# Designing a nanobody against a Bacillales tetratricopeptide repeat protein

The target is a tetratricopeptide repeat protein from Bacillales, or possibly one domain of it: MSVDQNLLGKVLEKEGKIDEAILLYEENVEKGFDGSFPYDRLSIIYRKQGKFADEIRILEKAISVFEKVNKQRPDRDPKLHQYKKRLEKAKKLME

The starting nanobody, our first template: DVQLQASGGGSVQAGGSLRLSCVASQNINSFRWMGWYRQVPGSQRERVALIGRSATVYAGSVEGRFTISRDNAKNSIYLQMNNLKPEDSAVYYCRALKGRSYWGQGTQVTVSS

Backbone model:
């Protein structure tokens, strides 16, 4: 039910229940969800909260997951490039 | 390495209560989250409740009846299960996240009508 979990997290964000949304997204990220949604949402949330170490952890997990996605999928390389770029920026902000 | 030990399962009649416990081998403040999952034969494990540092989340089917809680001094989380129904019968598993996910052994809950 990982897609349903992402949808519930989105509803919780709209209701201002950010910490609850984080719990759901973190569970989905831990199991290596192979779509971008929970990685995109968590990295944005953690950046906004100033939690740069958590943002970096999420981006590193996203890179690890997307390196294993089928190389012929059209979304694989654009997302990998995007996550690597965001990771470099986040590391500089933590310096 | 993290070890989790779940206990407190048993048999009760519908409307009854049970309290599950899960003891961790490490300080539970080091876990990003912990939770309870359940499984009936032939189905995938389903999330029952999660607890993080500042939030809890429940499955819709148990909200209002079950309460997850933590006791940092005992390195434990609990699941207080009230107003139990036959559909709550399952093997219940404790789970914790610290870099990777760790699972406890299951404890059986059986609710008879």
């Amino acid at each position: 039910m990982s897609v349903d979990q992402n949808l519930l997290g989105k509803v919780l964000e709209k209701e201002g229940k950010i910490d609850e949304a984080i719990l759901l997204y973190e569970e989905n990220v831990e199991k290596g969800f192979d779509g971008s949604f929970p990685y995109d949402r968590l990295s944005i949330i953690y950046r906004k909260q100033g939690k740069f170490a958590d943002e970096i952890r999420i981006l590193e997990k996203a890179i690890s997951v997307f390196e294993k996605v089928n190389k012929q999928r059209p979304d694989r390389d654009p997302k990998l490039h995007q996550y690597k770029k965001r990771l470099e920026k986040a590391k500089k902000l933590m310096e | 390495d993290v070890q989790l030990q779940a206990s407190g399962g048993g048999s009760v009649q519908a409307g009854g209560s049970l309290r599950l416990s899960c003891v961790a081998s490490q300080n539970i403040n080091s876990f990003r989250w912990m939770g309870w999952y359940r499984q009936v034969p032939g189905s995938q494990r389903e999330r029952v409740a999660l607890i993080g540092r500042s939030a809890t989340v429940y499955a819709g089917s148990v909200e209002g009846r079950f309460t997850i809680s933590r006791d940092n001094a005992k390195n434990s989380i609990y699941l207080q299960m009230n107003n139990l129904k036959p559909e709550d019968s399952a093997v219940y598993y404790c789970r914790a996240l610290k870099g990777r996910s760790y699972w406890g052994q299951g404890t059986q809950v059986t609710v008879s009508s």

All structures and binding effects here are computed predictions, not measurements.

## CDR1 and CDR2

How would you rate R32N+S54D as a change to the binder? Very harmful to binding, the prediction says. In the template, binder R32 in CDR1 rests against target E26 and R57 and forms a salt bridge with target D54, while binder S54 in CDR2 hydrogen-bonds to target D19. The new design finds no reliable pose. Asparagine cannot keep the salt bridge, and aspartate may repel D19, but we cannot separate the two effects.

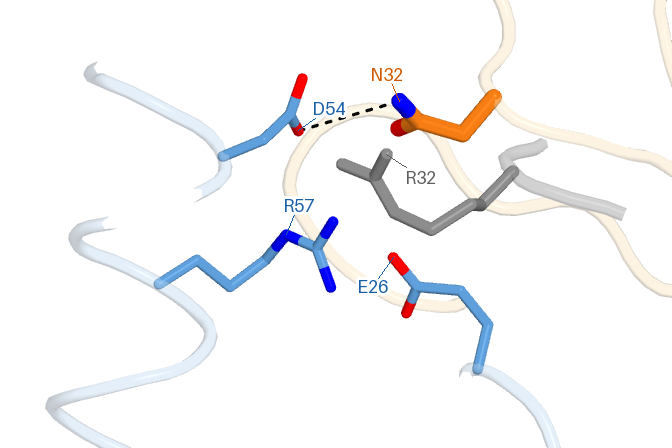
R32N beside target E26, D54 and R57, with the old side chain gray, the new one orange and target residues blue. Here and below, any dashes link polar atoms that lie close in one sampled model; the text counts only contacts that most of the models share.

Gain, loss or no change from R32I alone? A predicted loss. Isoleucine still lies against target E26 and R57 and removes a positive charge near R57, but gives up the bridge to target D54, which may matter more. Elsewhere, binder W33 loses its packing against target E27, binder R95 loses its bridge to it, and binder R53 approaches the like-charged target K51.

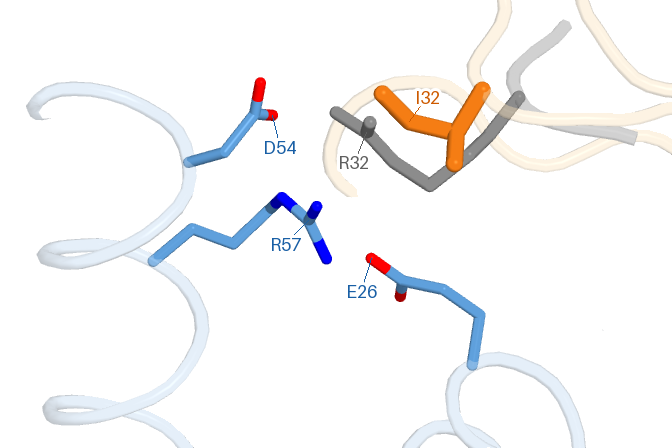
R32I beside target E26, D54 and R57.

Is R32A+W33G+I51P+A55Q enhancing, neutral or detrimental? Strongly detrimental to modelled affinity, with no dependable pose. The CDR1 changes strip away the bridging arginine and the ring that covers target L23 and E27. In CDR2, proline may distort the backbone near L23, and glutamine may crowd the spot where alanine meets target D19, E20 and L23.

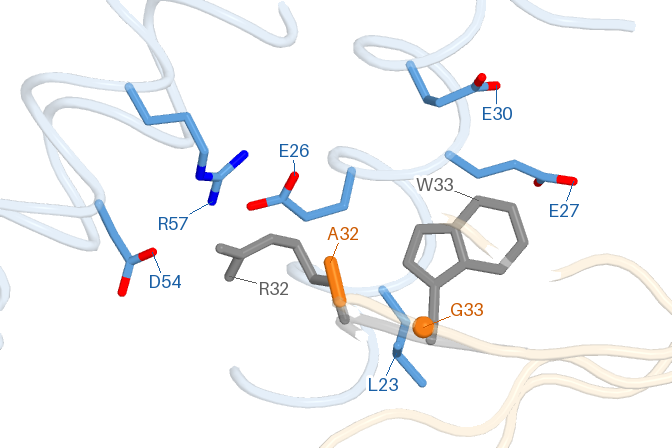
R32A+W33G laid onto the template's pose, near target L23, E26, E27 and D54.

How does R32I+G52L+A55I+V57P rate? Very harmful, by prediction, and the binder cannot be placed with confidence. Besides removing the arginine, this design adds bulk where binder G52 grazes target L23 and where A55 already sits against the helix. Proline also replaces binder V57, which contacts target E20, L23 and L24. CDR2 plausibly no longer fits.

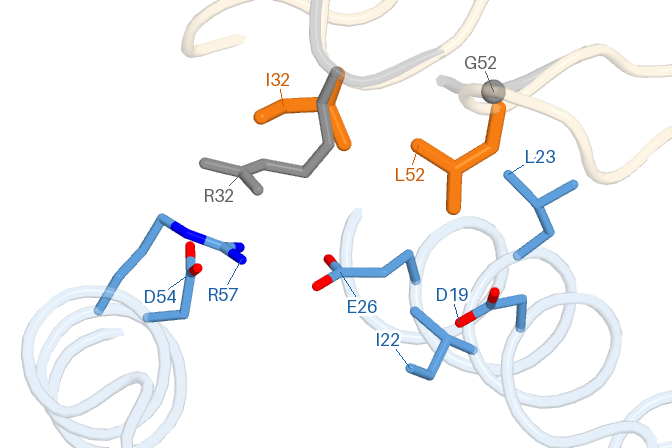
R32I+G52L laid onto the template's pose, near target L23, E26, D54 and R57.

Does G52K by itself bring a gain, a loss or no change? A large predicted loss, leaving no credible pose. Binder G52 hardly reaches target L23, so its value probably lies in taking up little room, or in allowing a backbone shape that other residues resist.

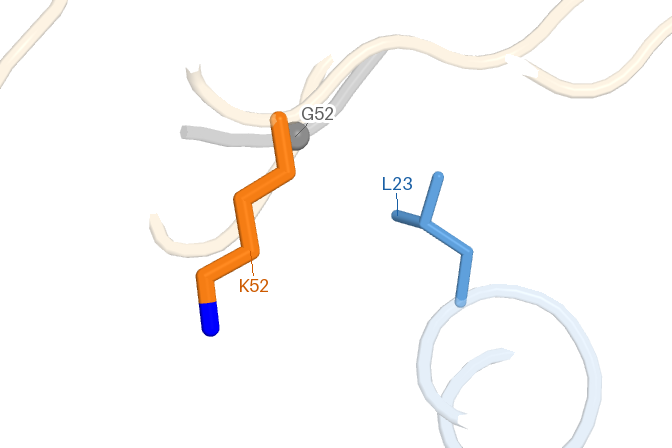
G52K beside target L23.

## The loops facing target D19, L23 and E30

Would you class S54N+S101G as enhancing, neutral or detrimental? Enhancing for predicted affinity, and this design becomes the template. Binder position 54 trades its hydrogen bond to target D19 for packing. In CDR3, where serine only brushed target E30, glycine hydrogen-bonds to it through the backbone. Binder W33 also gains contact with E30, while binder R95 loses its bridge to target E27. A closer fit around E30 may explain the gain, though neither change is tested alone.

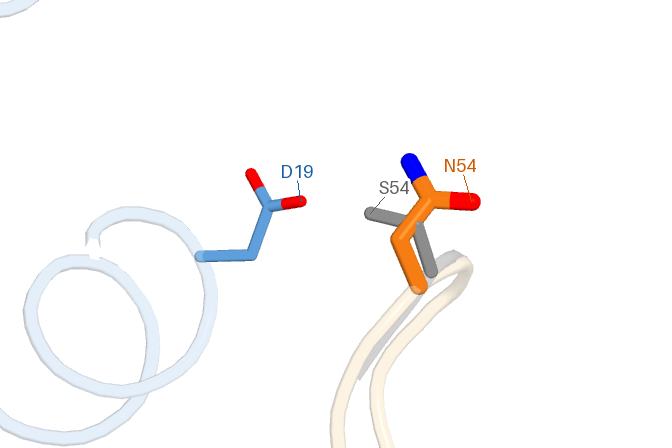
S54N beside target D19.

What rating would you give R32I+G52K on this template? Very harmful to expected binding. Isoleucine keeps contact with target E26 and R57 but forfeits the bridge to target D54. Lysine now presses against target L23, while binder N54 loses target D19 and binder W33 loses target E30. The added side chain seems to make its contact at the expense of others.

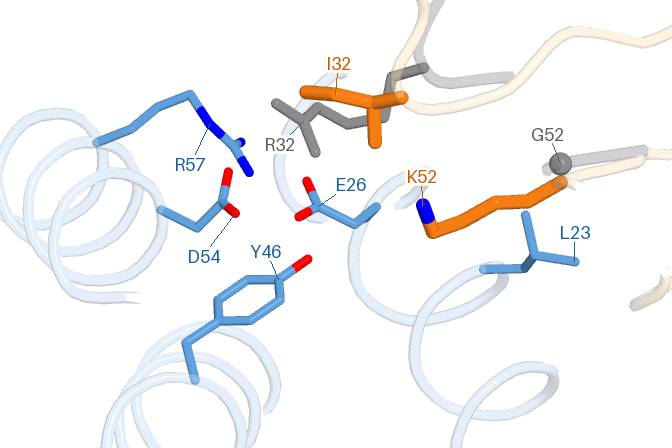
R32I+G52K near target L23, E26, D54 and R57.

Gain, loss or no change from R32H+A55H+L97F+G101E? A large computed loss, with no settled pose. Histidine is a poor substitute for arginine's charge, and rings replace binder A55, against target D19 and E20, and binder L97, against target E30. Glutamate also puts an acid where the binder backbone bonds to the acidic E30. Any of these could contribute.

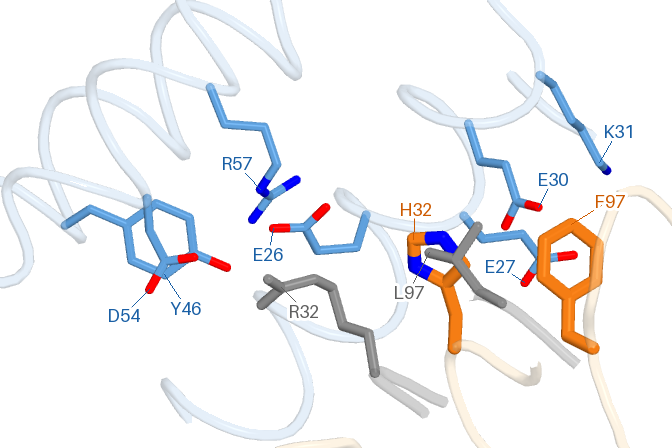
R32H+L97F near target E26, E30, D54 and R57.

Is L50Y+I51L, in CDR2, enhancing, neutral or detrimental? Strongly detrimental in the prediction, and no trustworthy pose emerges. Binder L50 nestles against target L23 and E27, whereas I51 only skims L23. Tyrosine may be too bulky for that space, although the change at 51 could also disturb the loop.

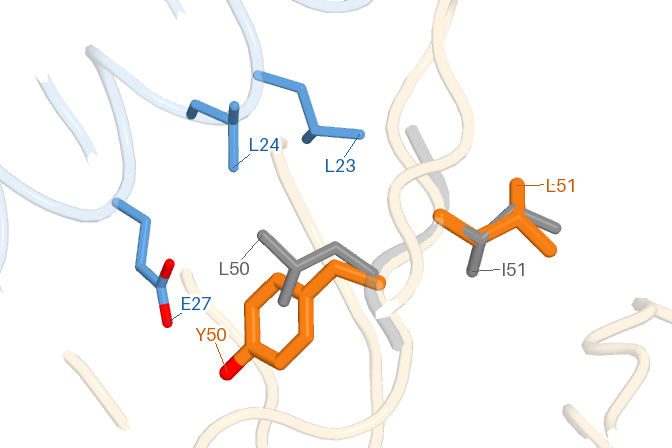
L50Y+I51L laid onto the template's pose, near target L23, L24 and E27.

How would you rate R32I+A55G+T56S+L97N? Beneficial, the prediction says, and all four changes enter the template. Binder N97 hydrogen-bonds to target E30, where leucine merely leaned on it. Binder G55 makes lighter contact than alanine did, and S56, like threonine, scarcely meets target E20 and L23.

Binder I32 stays against target E26 and R57 and again gives up target D54, but now binder R53 bridges to that aspartate. Framework R47 also regains a hydrogen bond to target Q5 seen in the starting design. The replacement bridge may be why R32I, unfavorable alone, is tolerated in this company.

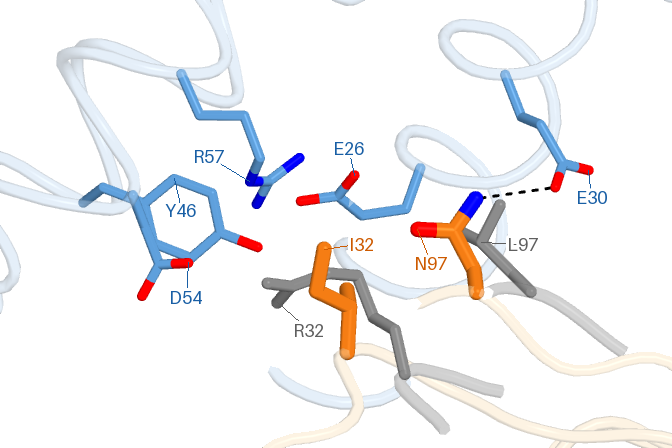
R32I+L97N near target E26, E30, D54 and R57.

## CDR2 and CDR3

Does L50N+G55Y+R95P+R100L give a gain, a loss or no change? A predicted loss, in a different pose. Binder position 50 leaves target L23 and E27 for L8, Y55 settles against target L12, K17 and E20, and position 100 moves from the edge of target E30 to M1. Proline at 95 loses the bridge to E30 and finds no steady partner. The new contacts apparently do not repay those surrendered.

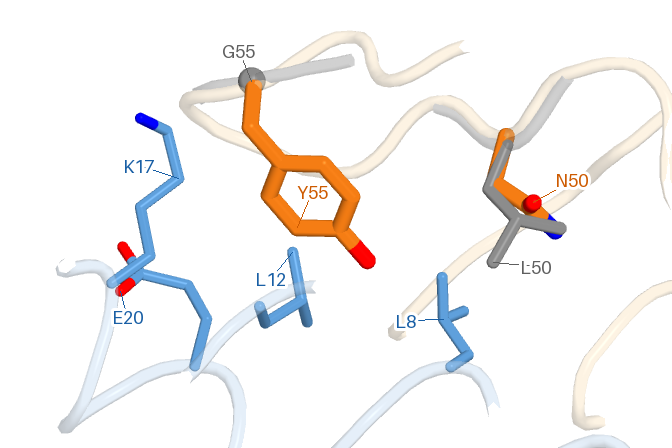
G55Y+L50N near target L8, L12, K17 and E20, with the old binder laid onto the new pose.

Where does G99K fall: enhancing, neutral or detrimental? Detrimental to modelled affinity. Binder G99 lies just within reach of target R57, while lysine makes no lasting contact, and binder N97 loses its hydrogen bond to target E30. Charge repulsion or the loss of glycine's flexibility may shift CDR3.

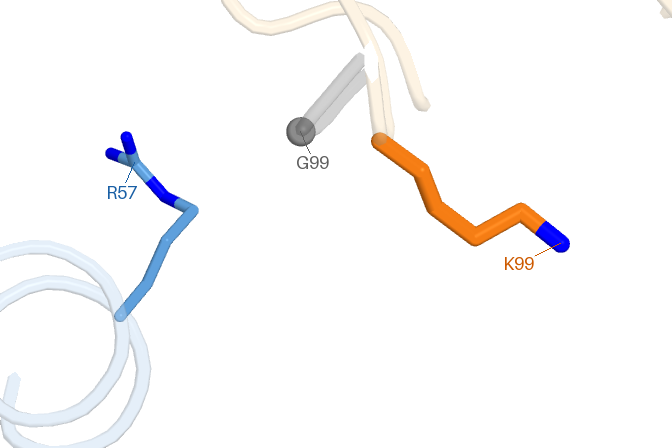
G99K beside target R57.

How does L50M rate? Beneficial for predicted binding, so it joins the template. Methionine touches target L23 and E27 just as leucine did, and binder W33 loses its contact with E27. The contacts alone do not explain the gain; perhaps a flexible, unbranched chain fits this surface more comfortably.

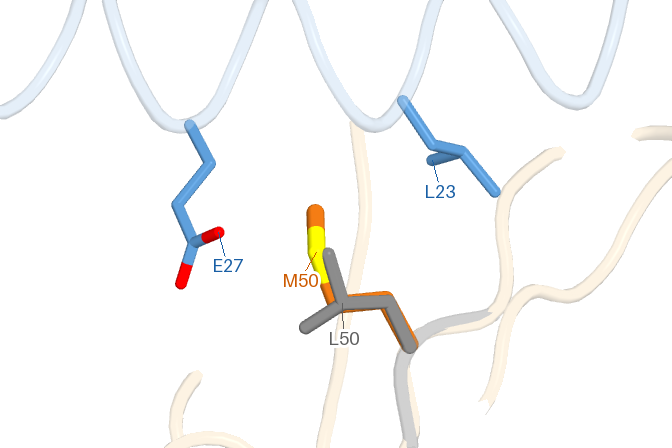
L50M beside target L23 and E27.

Gain, loss or no change from G52D+G99D? A large predicted loss, without a reliable pose. These binder glycines lightly touch target L23 and R57, respectively. Aspartate at 99 might attract that arginine, but at 52 it brings charge beside a hydrophobic residue on an acidic helix, and both changes restrict the backbone.

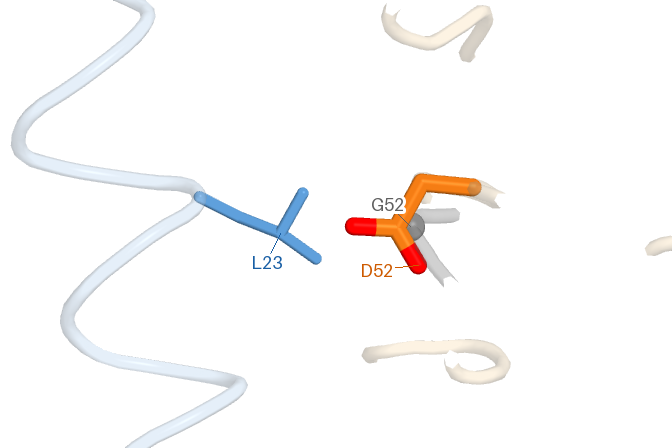
G52D beside target L23.

Would you call G52M+R95Q enhancing, neutral or detrimental? Strongly detrimental to computed affinity, and the binder's placement is uncertain. Methionine could suit target L23 chemically, yet it needs room that glycine does not. Glutamine, being neutral, cannot preserve the salt bridge from binder R95 to target E30.

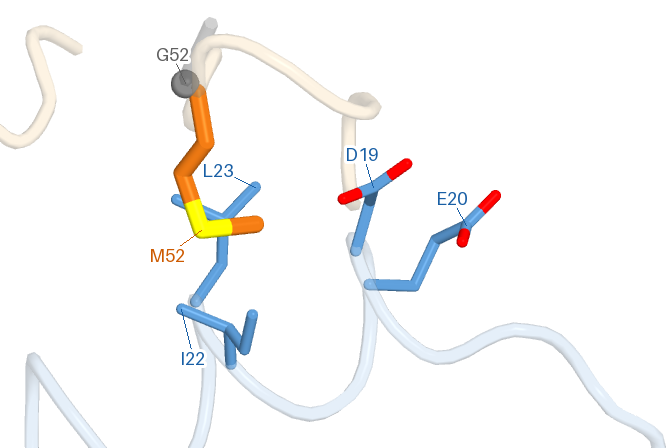
G52M laid onto the template's pose, near target D19, E20, I22 and L23.

What is your rating for G55D+R95L+N97K+G101Y? Very harmful, by prediction, with no convincing pose. Aspartate brings negative charge near target D19. Around target E30, the binder loses both the bridging R95 and the hydrogen-bonding N97, while a large ring replaces G101, by now only a glancing contact. Lysine could in principle pair with E30, but it does not rescue this combination.

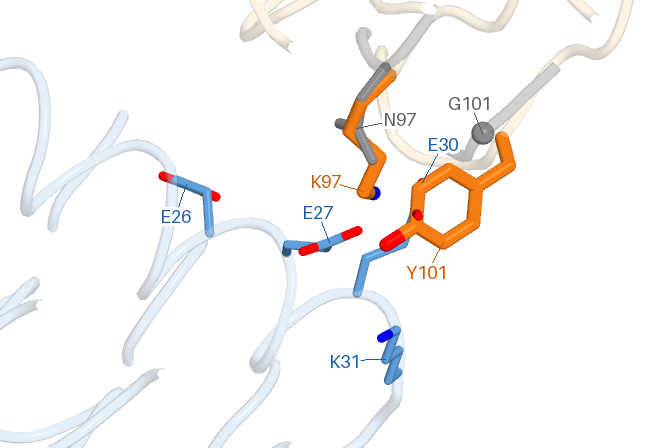
G101Y+N97K laid onto the template's pose, near target E26, E27, E30 and K31.

## Binder position 32 and the CDR2 turn

Is I32V a gain, a loss or no change? Essentially no change in predicted binding, and the template keeps isoleucine. Valine meets the same target residues, E26 and R57, which suggests that isoleucine's extra carbon adds little.

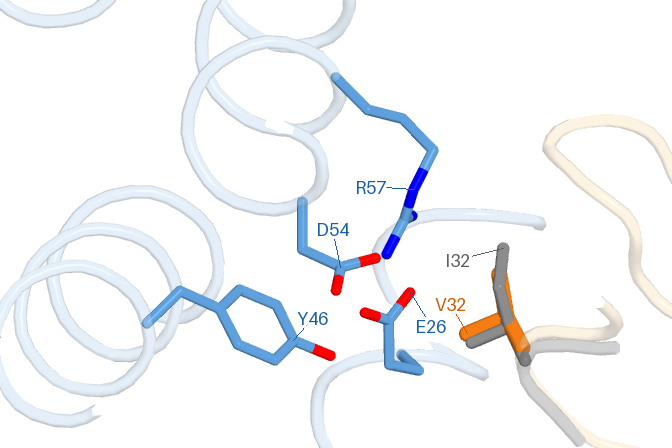
I32V near target E26, Y46, D54 and R57.

Enhancing, neutral or detrimental: which is N54P+G55F? Strongly detrimental to expected affinity, and no clear pose is found. Binder N54 rests on target D19, and G55 just skirts target D19 and L23. Proline constrains the backbone while phenylalanine adds bulk, so the turn may no longer lie along the helix.

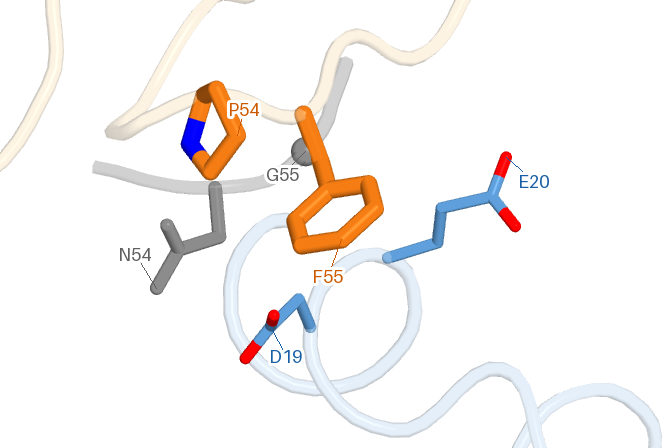
G55F+N54P near target D19 and E20.

How would you rate G52M+G55F? Very harmful to modelled binding, again without a dependable pose. Both binder glycines sit at the fringe of target L23. Large hydrophobic side chains could in principle cover that leucine, but here they more likely crowd the interface or reshape the loop.

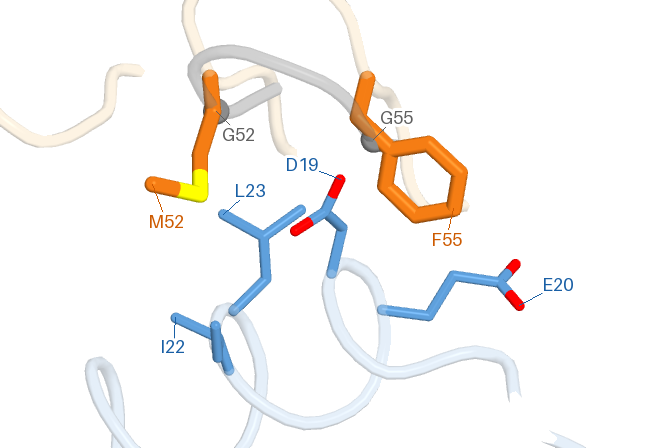
G55F+G52M near target D19, E20, I22 and L23.

## The whole interface

The best design carries R32I+L50M+S54N+A55G+T56S+L97N+S101G. It is predicted to bind far better than the starting nanobody, with a confidently modelled interface.

Its sequence: DVQLQASGGGSVQAGGSLRLSCVASQNINSFIWMGWYRQVPGSQRERVAMIGRNGSVYAGSVEGRFTISRDNAKNSIYLQMNNLKPEDSAVYYCRANKGRGYWGQGTQVTVSS

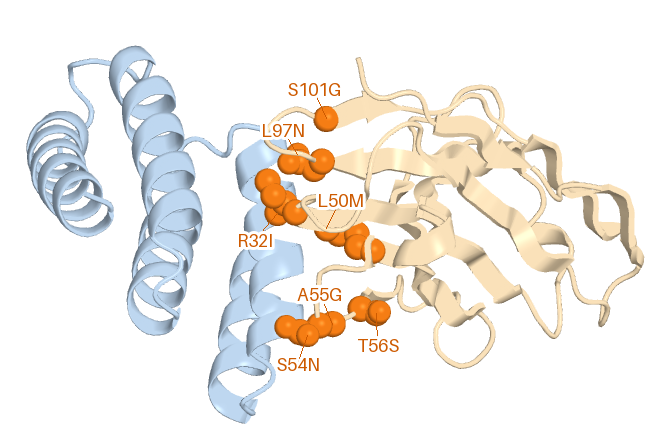
The final complex, with the target pale blue, the binder pale orange and side chains that differ from the start as orange spheres.

So what does this target want from a binder? Its site is helical and largely acidic, with a hydrophobic patch at L23 and L24. The predictions favor covering that patch with binder W33, M50 and V57, with methionine preferred to leucine at 50.

Around the patch, they favor positive charges and hydrogen-bond donors. Binder framework residues Y37 and R47 engage target E27, with R47 also reaching target Q5, although neither position is varied here. Binder R95 and N97 hold target E30, and binder N54 lies against target D19. At binder position 32, isoleucine and valine serve about equally against target E26 and R57, but arginine is given up in an improved design only when binder R53 takes over the bridge to target D54.

The predictions also favor keeping glycine at binder positions 52 and 99, where lysine alone is enough to do harm. On the weaker evidence of combined changes, they favor a small residue at 55 and retaining R95, while avoiding prolines in the contact loops and new acids facing target D19 or E30.